Target, a VOC domain-containing protein from Chloroflexota: MPVLGISYVAVWSKNLAANRHVFANVLELPISYEDENIVVFETDGAQLVLQRATGADEHLDGTIQFGFHVTELEEVTRALIEAGQTIELDREELGMKQRVTVLRLSSGQSVEFIGE

Starting binder, a nanobody numbered sequentially along its chain: QVQLQESGGGLVQAGGSLRLSCAASGNISSNYVMGWYRQAPGKEREFVAGIRRDTTTYADSVKGRFTISRDNAKNTVYLQMNSLKPEDTAVYYCAAADLIIRKTYWGQGTQVTVSS

Here is the predicted structure of the unmutated complex.
């Protein structure tokens, strides 16, 4: 059952502009996408994401979310279900033959698994 | 934020080869899934091939005949099409998908016609 690696790490922040300054201007990481709620930086191997923590998501400020690239999403998802894990999204289509399963850990964090 | 331009289509005899190119303008990361779809007259658009970093995926109908590759320095994806058959006749569309923000960009398409 292959889990290939972390494809992204997301940092939730109430102060997106201040965090953007650190990575974009001080560290000079290239931005691949940006809007008012999200900034995506390119790194070698994985994307670094800054996500705005406002409204219903304000409690996420300072927390980390991440996702995995997997080659066999069907097998990973079935293994999680058989292990009694909580699945927030079950093999939802993303296009380009890619799908996502979202696991909720007992500690409350969500983890994404993205693949075919 | 991303624009895609296909080239390399044309008329070729069965058994022949073509190489399609898709040049991207804008910020394309190695974590985007880039690839090709095709649409024959009267048929739905179908997946042909995709590449994410070094992982490639092919539709069964083209495995062993088509090869997708990526040149990150040129922001370009290639589809090498060998042993072409009349049933490969279609408009070929380049696509690039950012799976984090759930956004897909499409090219305008290039015609491939394989004569018997």
């Amino acid at each position: 059952m292959p889990v290939l690696g972390i494809s992204y790490v997301a940092v939730w922040s109430k102060n997106l502009a201040a965090n953007r300054h650190v990575f974009a201007n001080v560290l000079e990481l290239p931005i691949s996408y940006e809007d008012e709620n999200i900034v995506v930086f390119e790194t070698d191997g994985a994307q670094l994401v800054l996500q705005r923590a406002t409204g219903a998501d304000e409690h996420l400020d300072g927390t980390i979310q991440f996702g995995f690239h997997v080659t066999e999403l069907e097998e990973v998802t079935r293994a999680l279900i058989e292990a009694g894990q909580t699945i927030e999204l079950d093999r939802e289509e993303l296009g380009m033959k890619q799908r996502v399963t979202v696991l909720r850990l007992s500690s409350g964090q969500s983890v994404e698994f993205i693949g075919e | 934020q991303v624009q895609l331009q296909e080239s390399g289509g044309g008329l070729v005899q069965a058994g022949g080869s073509l190489r399609l190119s898709c040049a991207a303008s804008g910020n394309i990361s190695s974590n985007y899934v880039m690839g090709w779809y095709r649409q024959a007259p009267g048929k739905e658009r179908e997946f042909v091939a995709g590449i994410r970093r070094d992982t490639t995926t092919y539709a069964d109908s083209v495995k062993g005949r088509f090869t997708i590759s990526r040149d990150n320095a040129k922001n370009t994806v290639y589809l090498q099409m060998n042993s072409l058959k009349p049933e490969d006749t279609a408009v070929y569309y380049c696509a690039a998908a950012d799976l984090i923000i759930r956004k897909t960009y499409w090219g305008q398409g290039t015609q491939v016609t394989v004569s018997s």

The site lay mostly on the target's strands, where hydrophobic Tyr8, Tyr33 and Leu94 mixed with polar Glu42, Gln47, His69 and Glu112, and it extended to loop residues Met96, Lys97 and Glu116. The nanobody met it with all three CDRs and part of its framework. All structures and binding outcomes here were predictions, with no experiments behind them.

The first mutant, M34L/T57N/I101N, was predicted to reduce binding. In the starting design, CDR2 Thr57 hydrogen-bonded to target Glu116, CDR3 Ile101 rested against target Tyr33, and CDR1 Met34 only grazed target Met96. The mutant could not be placed reliably. A polar amide may have been a poor partner for the tyrosine ring, although any of the substitutions could have contributed.

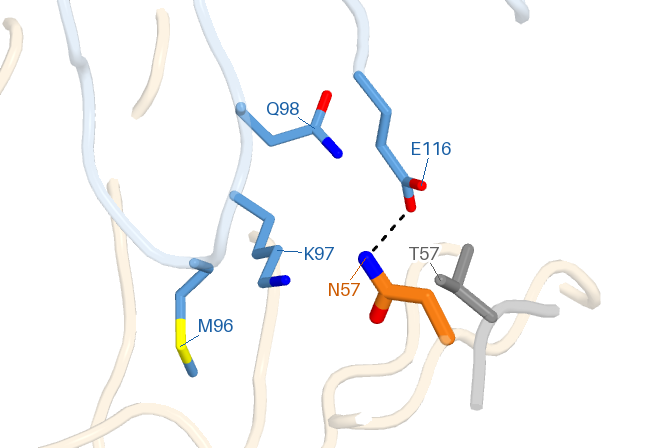
T57N near target Met96, Lys97 and Glu116, with the old side chain gray, the new one orange and target residues blue. Each close-up shows one of several predicted models, with close polar atoms joined by dashes; the text follows the consensus of the predictions, so the two can differ.

T55D/R102K greatly destabilized the modelled complex, leaving its arrangement uncertain. CDR2 Thr55 had only brushed target His69, whereas CDR3 Arg102 lay against target Leu94 and formed a salt bridge with Glu112. Lysine keeps the charge but is shorter and lacks the flat guanidinium group, so it might have struggled to do both jobs.

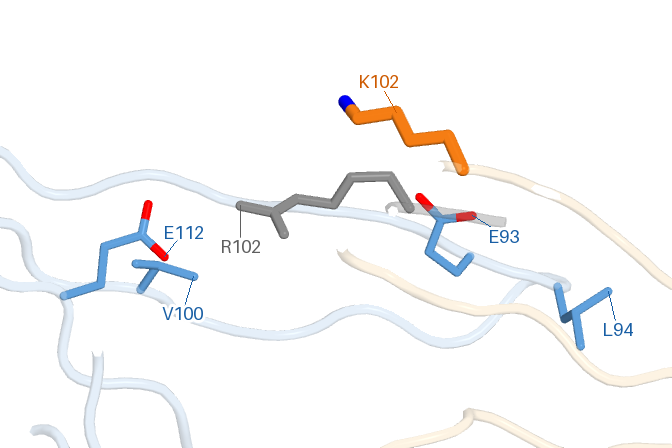
R102K near target Leu94 and Glu112.

For D98S/R102K, predicted affinity fell far below that of the working design, again without a dependable structure. CDR3 Asp98 had no lasting target contact, though it could have helped shape the loop. The repeated R102K pointed toward a need for arginine without isolating it.

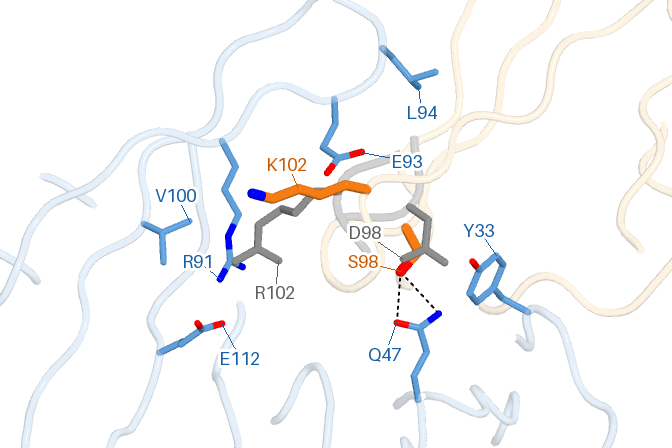
R102K and D98S with target Arg91, Leu94 and Glu112.

S29R/R53A was predicted to weaken binding sharply. CDR1 Ser29 had hydrogen-bonded to target Glu42 and Gln47, and CDR2 Arg53 to the backbone of target Gly45. No trustworthy pose emerged. Arginine may have been too long for the serine's niche despite the nearby acid, while alanine has no side-chain hydrogen-bond donor.

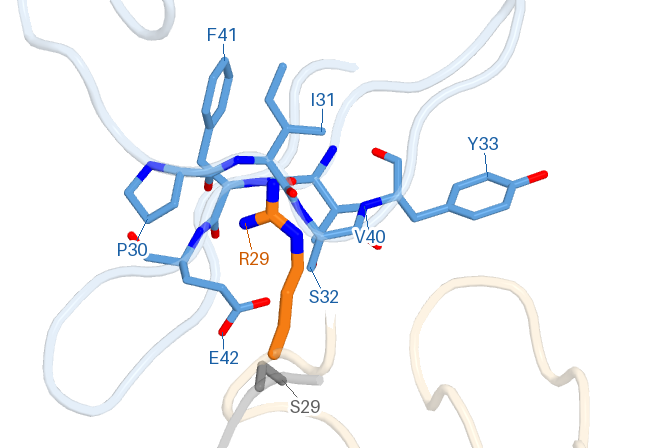
S29R laid onto the earlier pose, near target Ser32, Val40 and Glu42.

D98V/I100L/R102Q left the computed complex much less stable and its geometry unresolved. CDR3 Ile100 had sat against target Tyr8 and Gln47, and leucine branches at a different carbon. Neutral glutamine could not have kept the binder's salt bridge to target Glu112, a plausible cost alongside the other two substitutions.

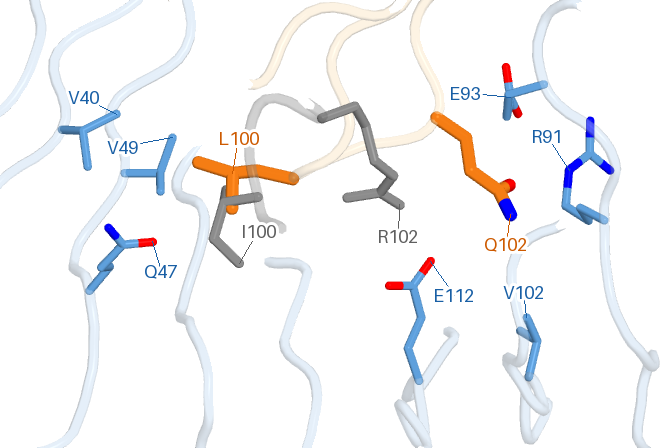
I100L and R102Q with target Gln47, Val49 and Glu112.

A97L/I100V improved predicted affinity and became the working design. In CDR3, Ala97 had scarcely reached target Met96, but Leu97 lay against Gly95, Met96 and Gln98. The binder's Val100 kept target Tyr8 and Gln47 and added Val49. Better hydrophobic packing from one or both substitutions apparently outweighed the loss of binder Ser29's hydrogen bond to target Gln47.

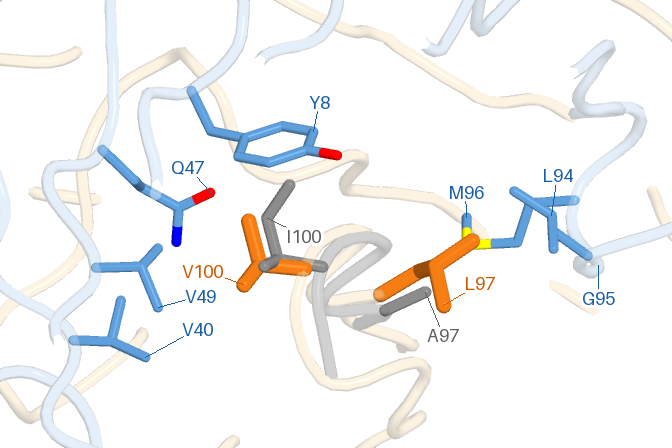
I100V and A97L with target Tyr8, Val49, Gly95 and Met96.

The prediction for L99I/R102K/Y105F was far weaker binding, with no settled placement. In CDR3, Leu99 had nestled among target Leu94, Gln98 and Ile114, while Tyr105 only skimmed target Tyr33. Each substitution looked conservative, but altered branching at 99 or the loss of Arg102 could have spoiled a close fit.

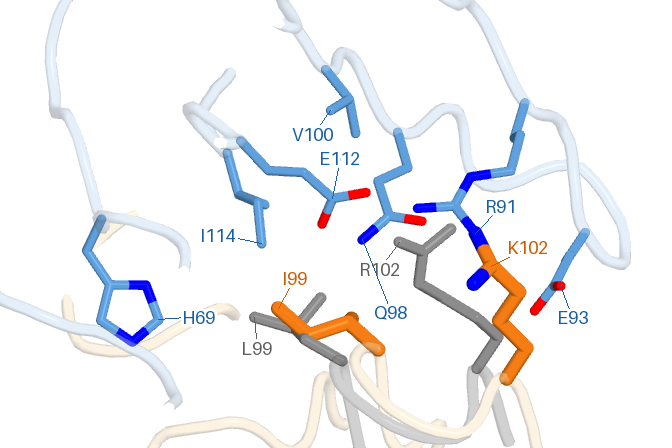
L99I and R102K with target Gln98, Glu112 and Ile114.

S29N/Y32I stabilized the modelled complex and was carried forward. CDR1 Asn29 kept the hydrogen bond to target Glu42 and also pressed against it, suggesting that a short amide filled this polar spot better. Binder Ile32 gave up the tyrosine's faint contacts. Binder Asn27 lost its bond to the target Ile31 backbone, and binder Val100 its contact with target Val49, so contacts only partly explained the gain.

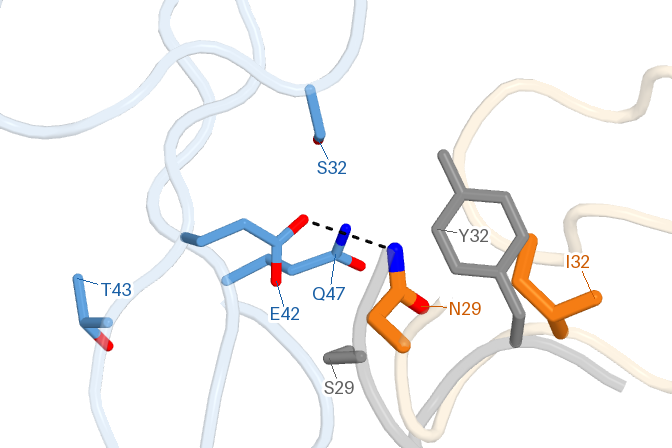
S29N and Y32I with target Ser32, Glu42 and Gln47.

I101T/Y105S brought a steep decline in predicted affinity. Binder Thr101 still met target Tyr33, while Ser105 made no lasting contact. Binder Lys103 newly leaned on that same ring, and binder Asn31 gained a hydrogen bond to target Ser7. These contacts did not account for the decline, though both substitutions removed hydrophobic surface near the tyrosine.

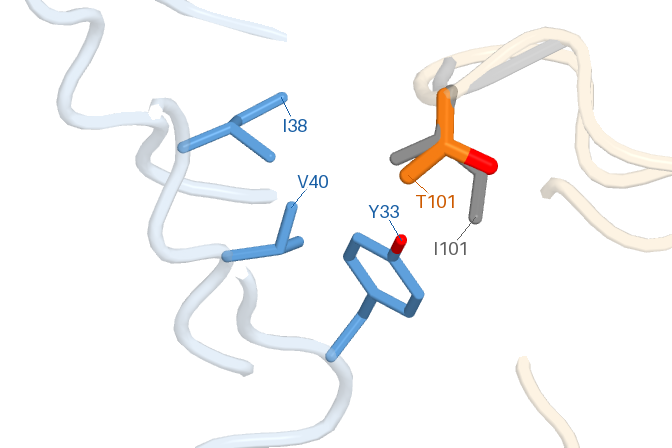
I101T near target Tyr33, Ile38 and Val40.

M34Q/R52L/T56P was predicted to enhance binding and became the working design. In CDR2, Leu52 stayed against target His69 without the arginine's hydrogen bond, and neighboring Arg53 now touched that histidine too. Binder Gln34 still only grazed target Met96, and Pro56 stayed clear of the target. Nonpolar cover for the ring or a stiffer loop may have helped, but neither was tested alone.

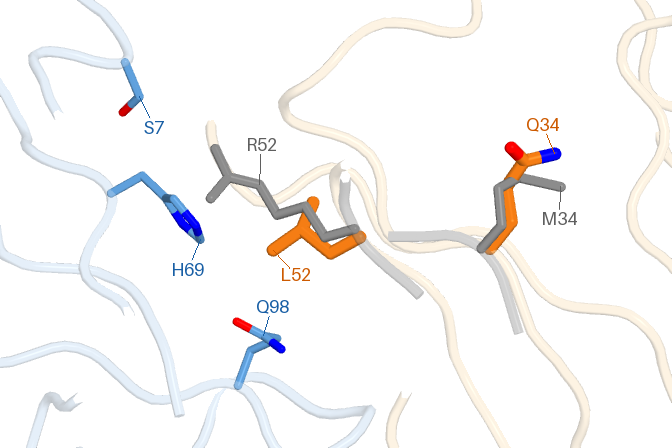
R52L and M34Q with target Ser7, His69 and Gln98.

Y58S/V100A strongly destabilized the computed complex. Binder Val100 had rested on target Tyr8, but alanine only brushed Gln47, and binder Leu99 lost target Leu94. CDR2 Ser58 also dropped the tyrosine's light touch on target Lys97. New contacts from binder Asn31 to target His69 and binder Ala95 to target Met96 did not compensate, perhaps because a methyl group left Tyr8 poorly covered.

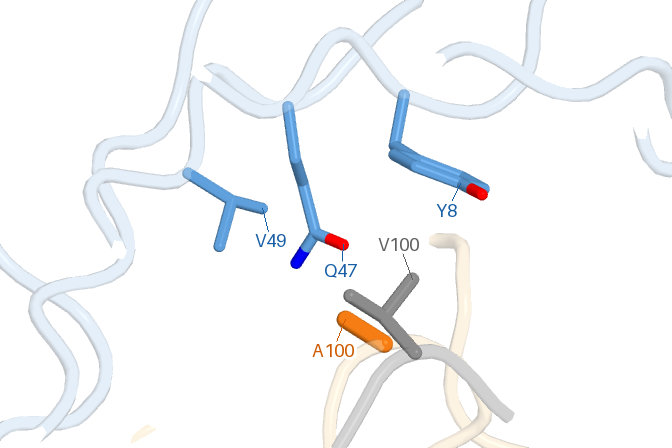
V100A near target Tyr8, Gln47 and Val49.

With Y58E/L97W, expected affinity dropped far below the working design's. Binder Trp97 kept target Leu94, Gly95 and Met96 and added Gln98, while Glu58 formed no lasting pair with target Lys97. However, hydrogen bonds vanished from binder Asn29 to target Glu42 and from framework Tyr37 to the target Met96 backbone. The bulky indole may have nudged the partners out of register.

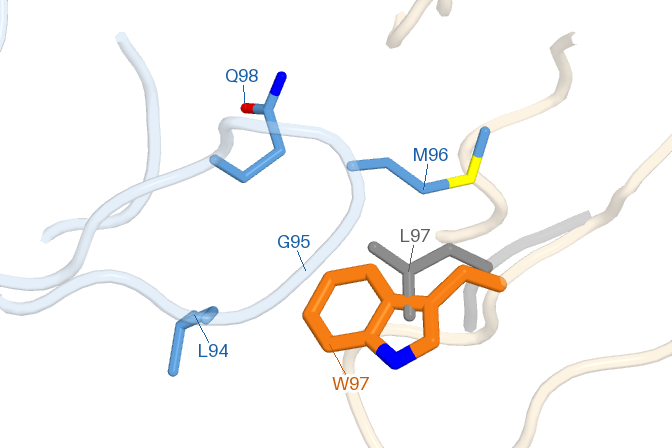
L97W near target Leu94, Gly95, Met96 and Gln98.

L97F/Y105I was predicted to reduce binding greatly. Binder Phe97 retained only target Met96, Ile105 lost touch with target Tyr33, and binder Leu99 came off target Leu94. New polar links, including a salt bridge from binder Lys103 to target Asp35, did not rescue it. As with tryptophan, a rigid ring seemed to fit position 97 less well than leucine.

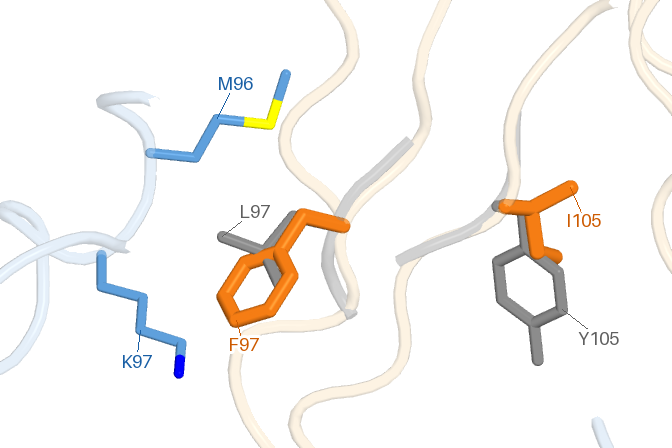
L97F and Y105I near target Met96 and Lys97, with the old binder laid onto the new pose.

S30R/L52K made the modelled complex much less stable. CDR1 Arg30 hydrogen-bonded to target His69, where serine had only skimmed Gly45. Binder Lys52 left that histidine for target Arg99, Gly115 and Glu116, and binder Arg53 gained a salt bridge to Glu116. Meanwhile, binder Asn29 lost its hydrogen bonds to both target Glu42 and Gln47, suggesting that the new contacts came at the expense of better ones.

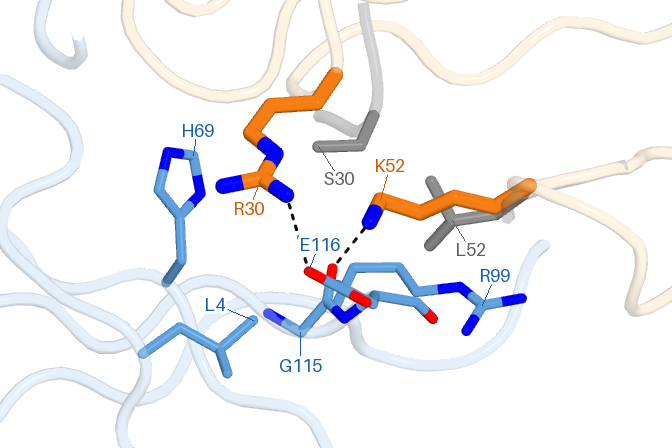
L52K and S30R with target His69, Arg99 and Glu116, the old binder laid onto the new pose.

G35R/V100D caused a large fall in predicted affinity and gave no reliable structure. CDR1 Gly35 had sat just within reach of target Met96, where arginine might have been crowded. Aspartate at binder position 100 would have put a charge against target Tyr8, probably a costly place to shed water.

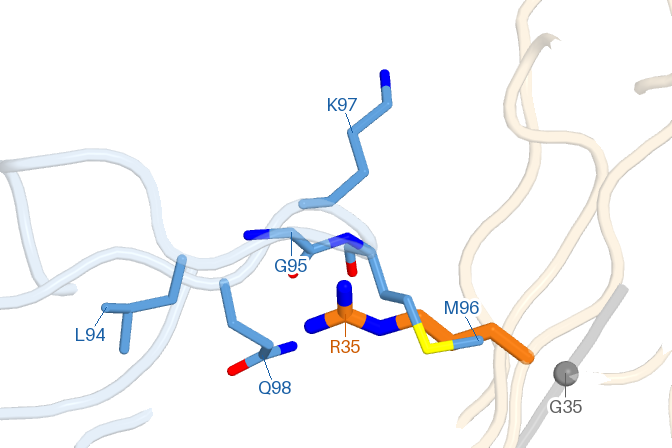
G35R laid onto the earlier pose, near target Gly95, Met96 and Lys97.

N29Q/Y58R/L99Q was expected to bind far more weakly and could not be positioned with confidence. Lengthening binder Asn29 may have misplaced its amide relative to target Glu42 and Gln47. Binder Gln99 offered a polar group to target Leu94 and Ile114, and Arg58 risked repulsion from target Lys97.

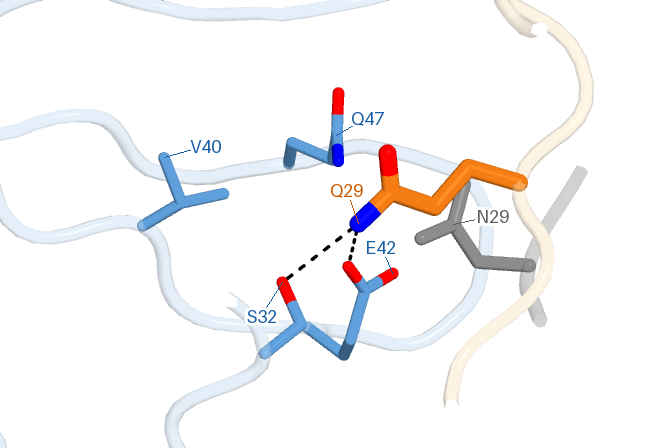
N29Q near target Ser32, Glu42 and Gln47.

V100S/I101P/R102G severely destabilized the predicted complex, leaving the binding mode undefined. Together, these substitutions replaced the CDR3 side chains that met target Tyr8, Tyr33, Leu94 and Glu112. Proline and glycine could also have changed the loop's shape.

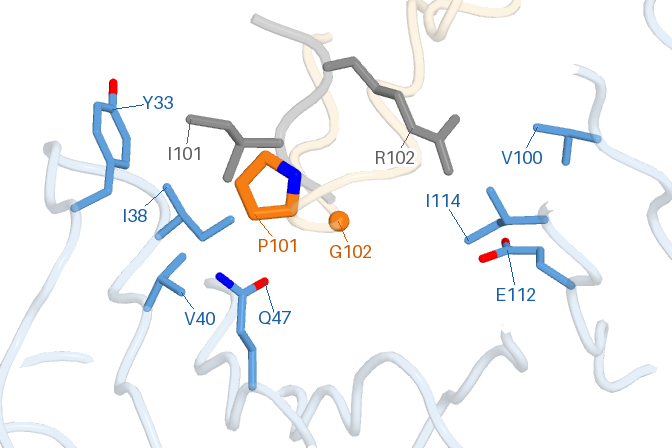
I101P and R102G with target Tyr33, Glu112 and Ile114.

The best design carried S29N/Y32I/M34Q/R52L/T56P/A97L/I100V and was predicted to bind far better than the start, with a confidently modelled interface.

Its sequence: QVQLQESGGGLVQAGGSLRLSCAASGNINSNIVQGWYRQAPGKEREFVAGILRDTPTYADSVKGRFTISRDNAKNTVYLQMNSLKPEDTAVYYCAALDLVIRKTYWGQGTQVTVSS

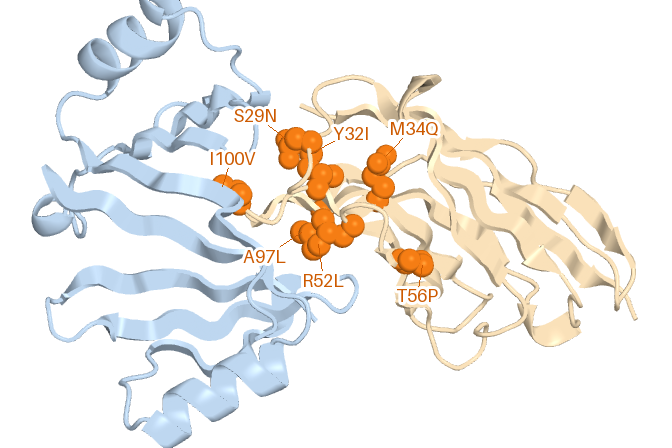
The final complex, with the target pale blue, the binder pale orange and side chains that differ from the start as orange spheres.

Because substitutions always came in groups, the preferences at single positions were inferences. The predictions favored a CDR3 with medium-sized aliphatic side chains: Leu97 against target residues 94 to 96, Leu99 against target Leu94 and Ile114, Val100 on target Tyr8, and Ile101 on target Tyr33. They also favored keeping binder Arg102 paired with target Glu112, since every mutant that replaced it fared much worse, even with lysine.

Around that core, the models favored short polar side chains in CDR1, with Asn29 bonding to target Glu42 and Gln47, supported by Asn27 and Asn31. In CDR2, Leu52 and Arg53 covered target His69 and Thr57 bonded to target Glu116, while framework Tyr37 and Phe47 held the target's Met96 and Lys97. The changes to avoid, by these predictions, were aromatic rings at binder position 97, tiny or polar residues at 99 to 101, long side chains at 29, and new charged contacts that displaced existing hydrogen bonds.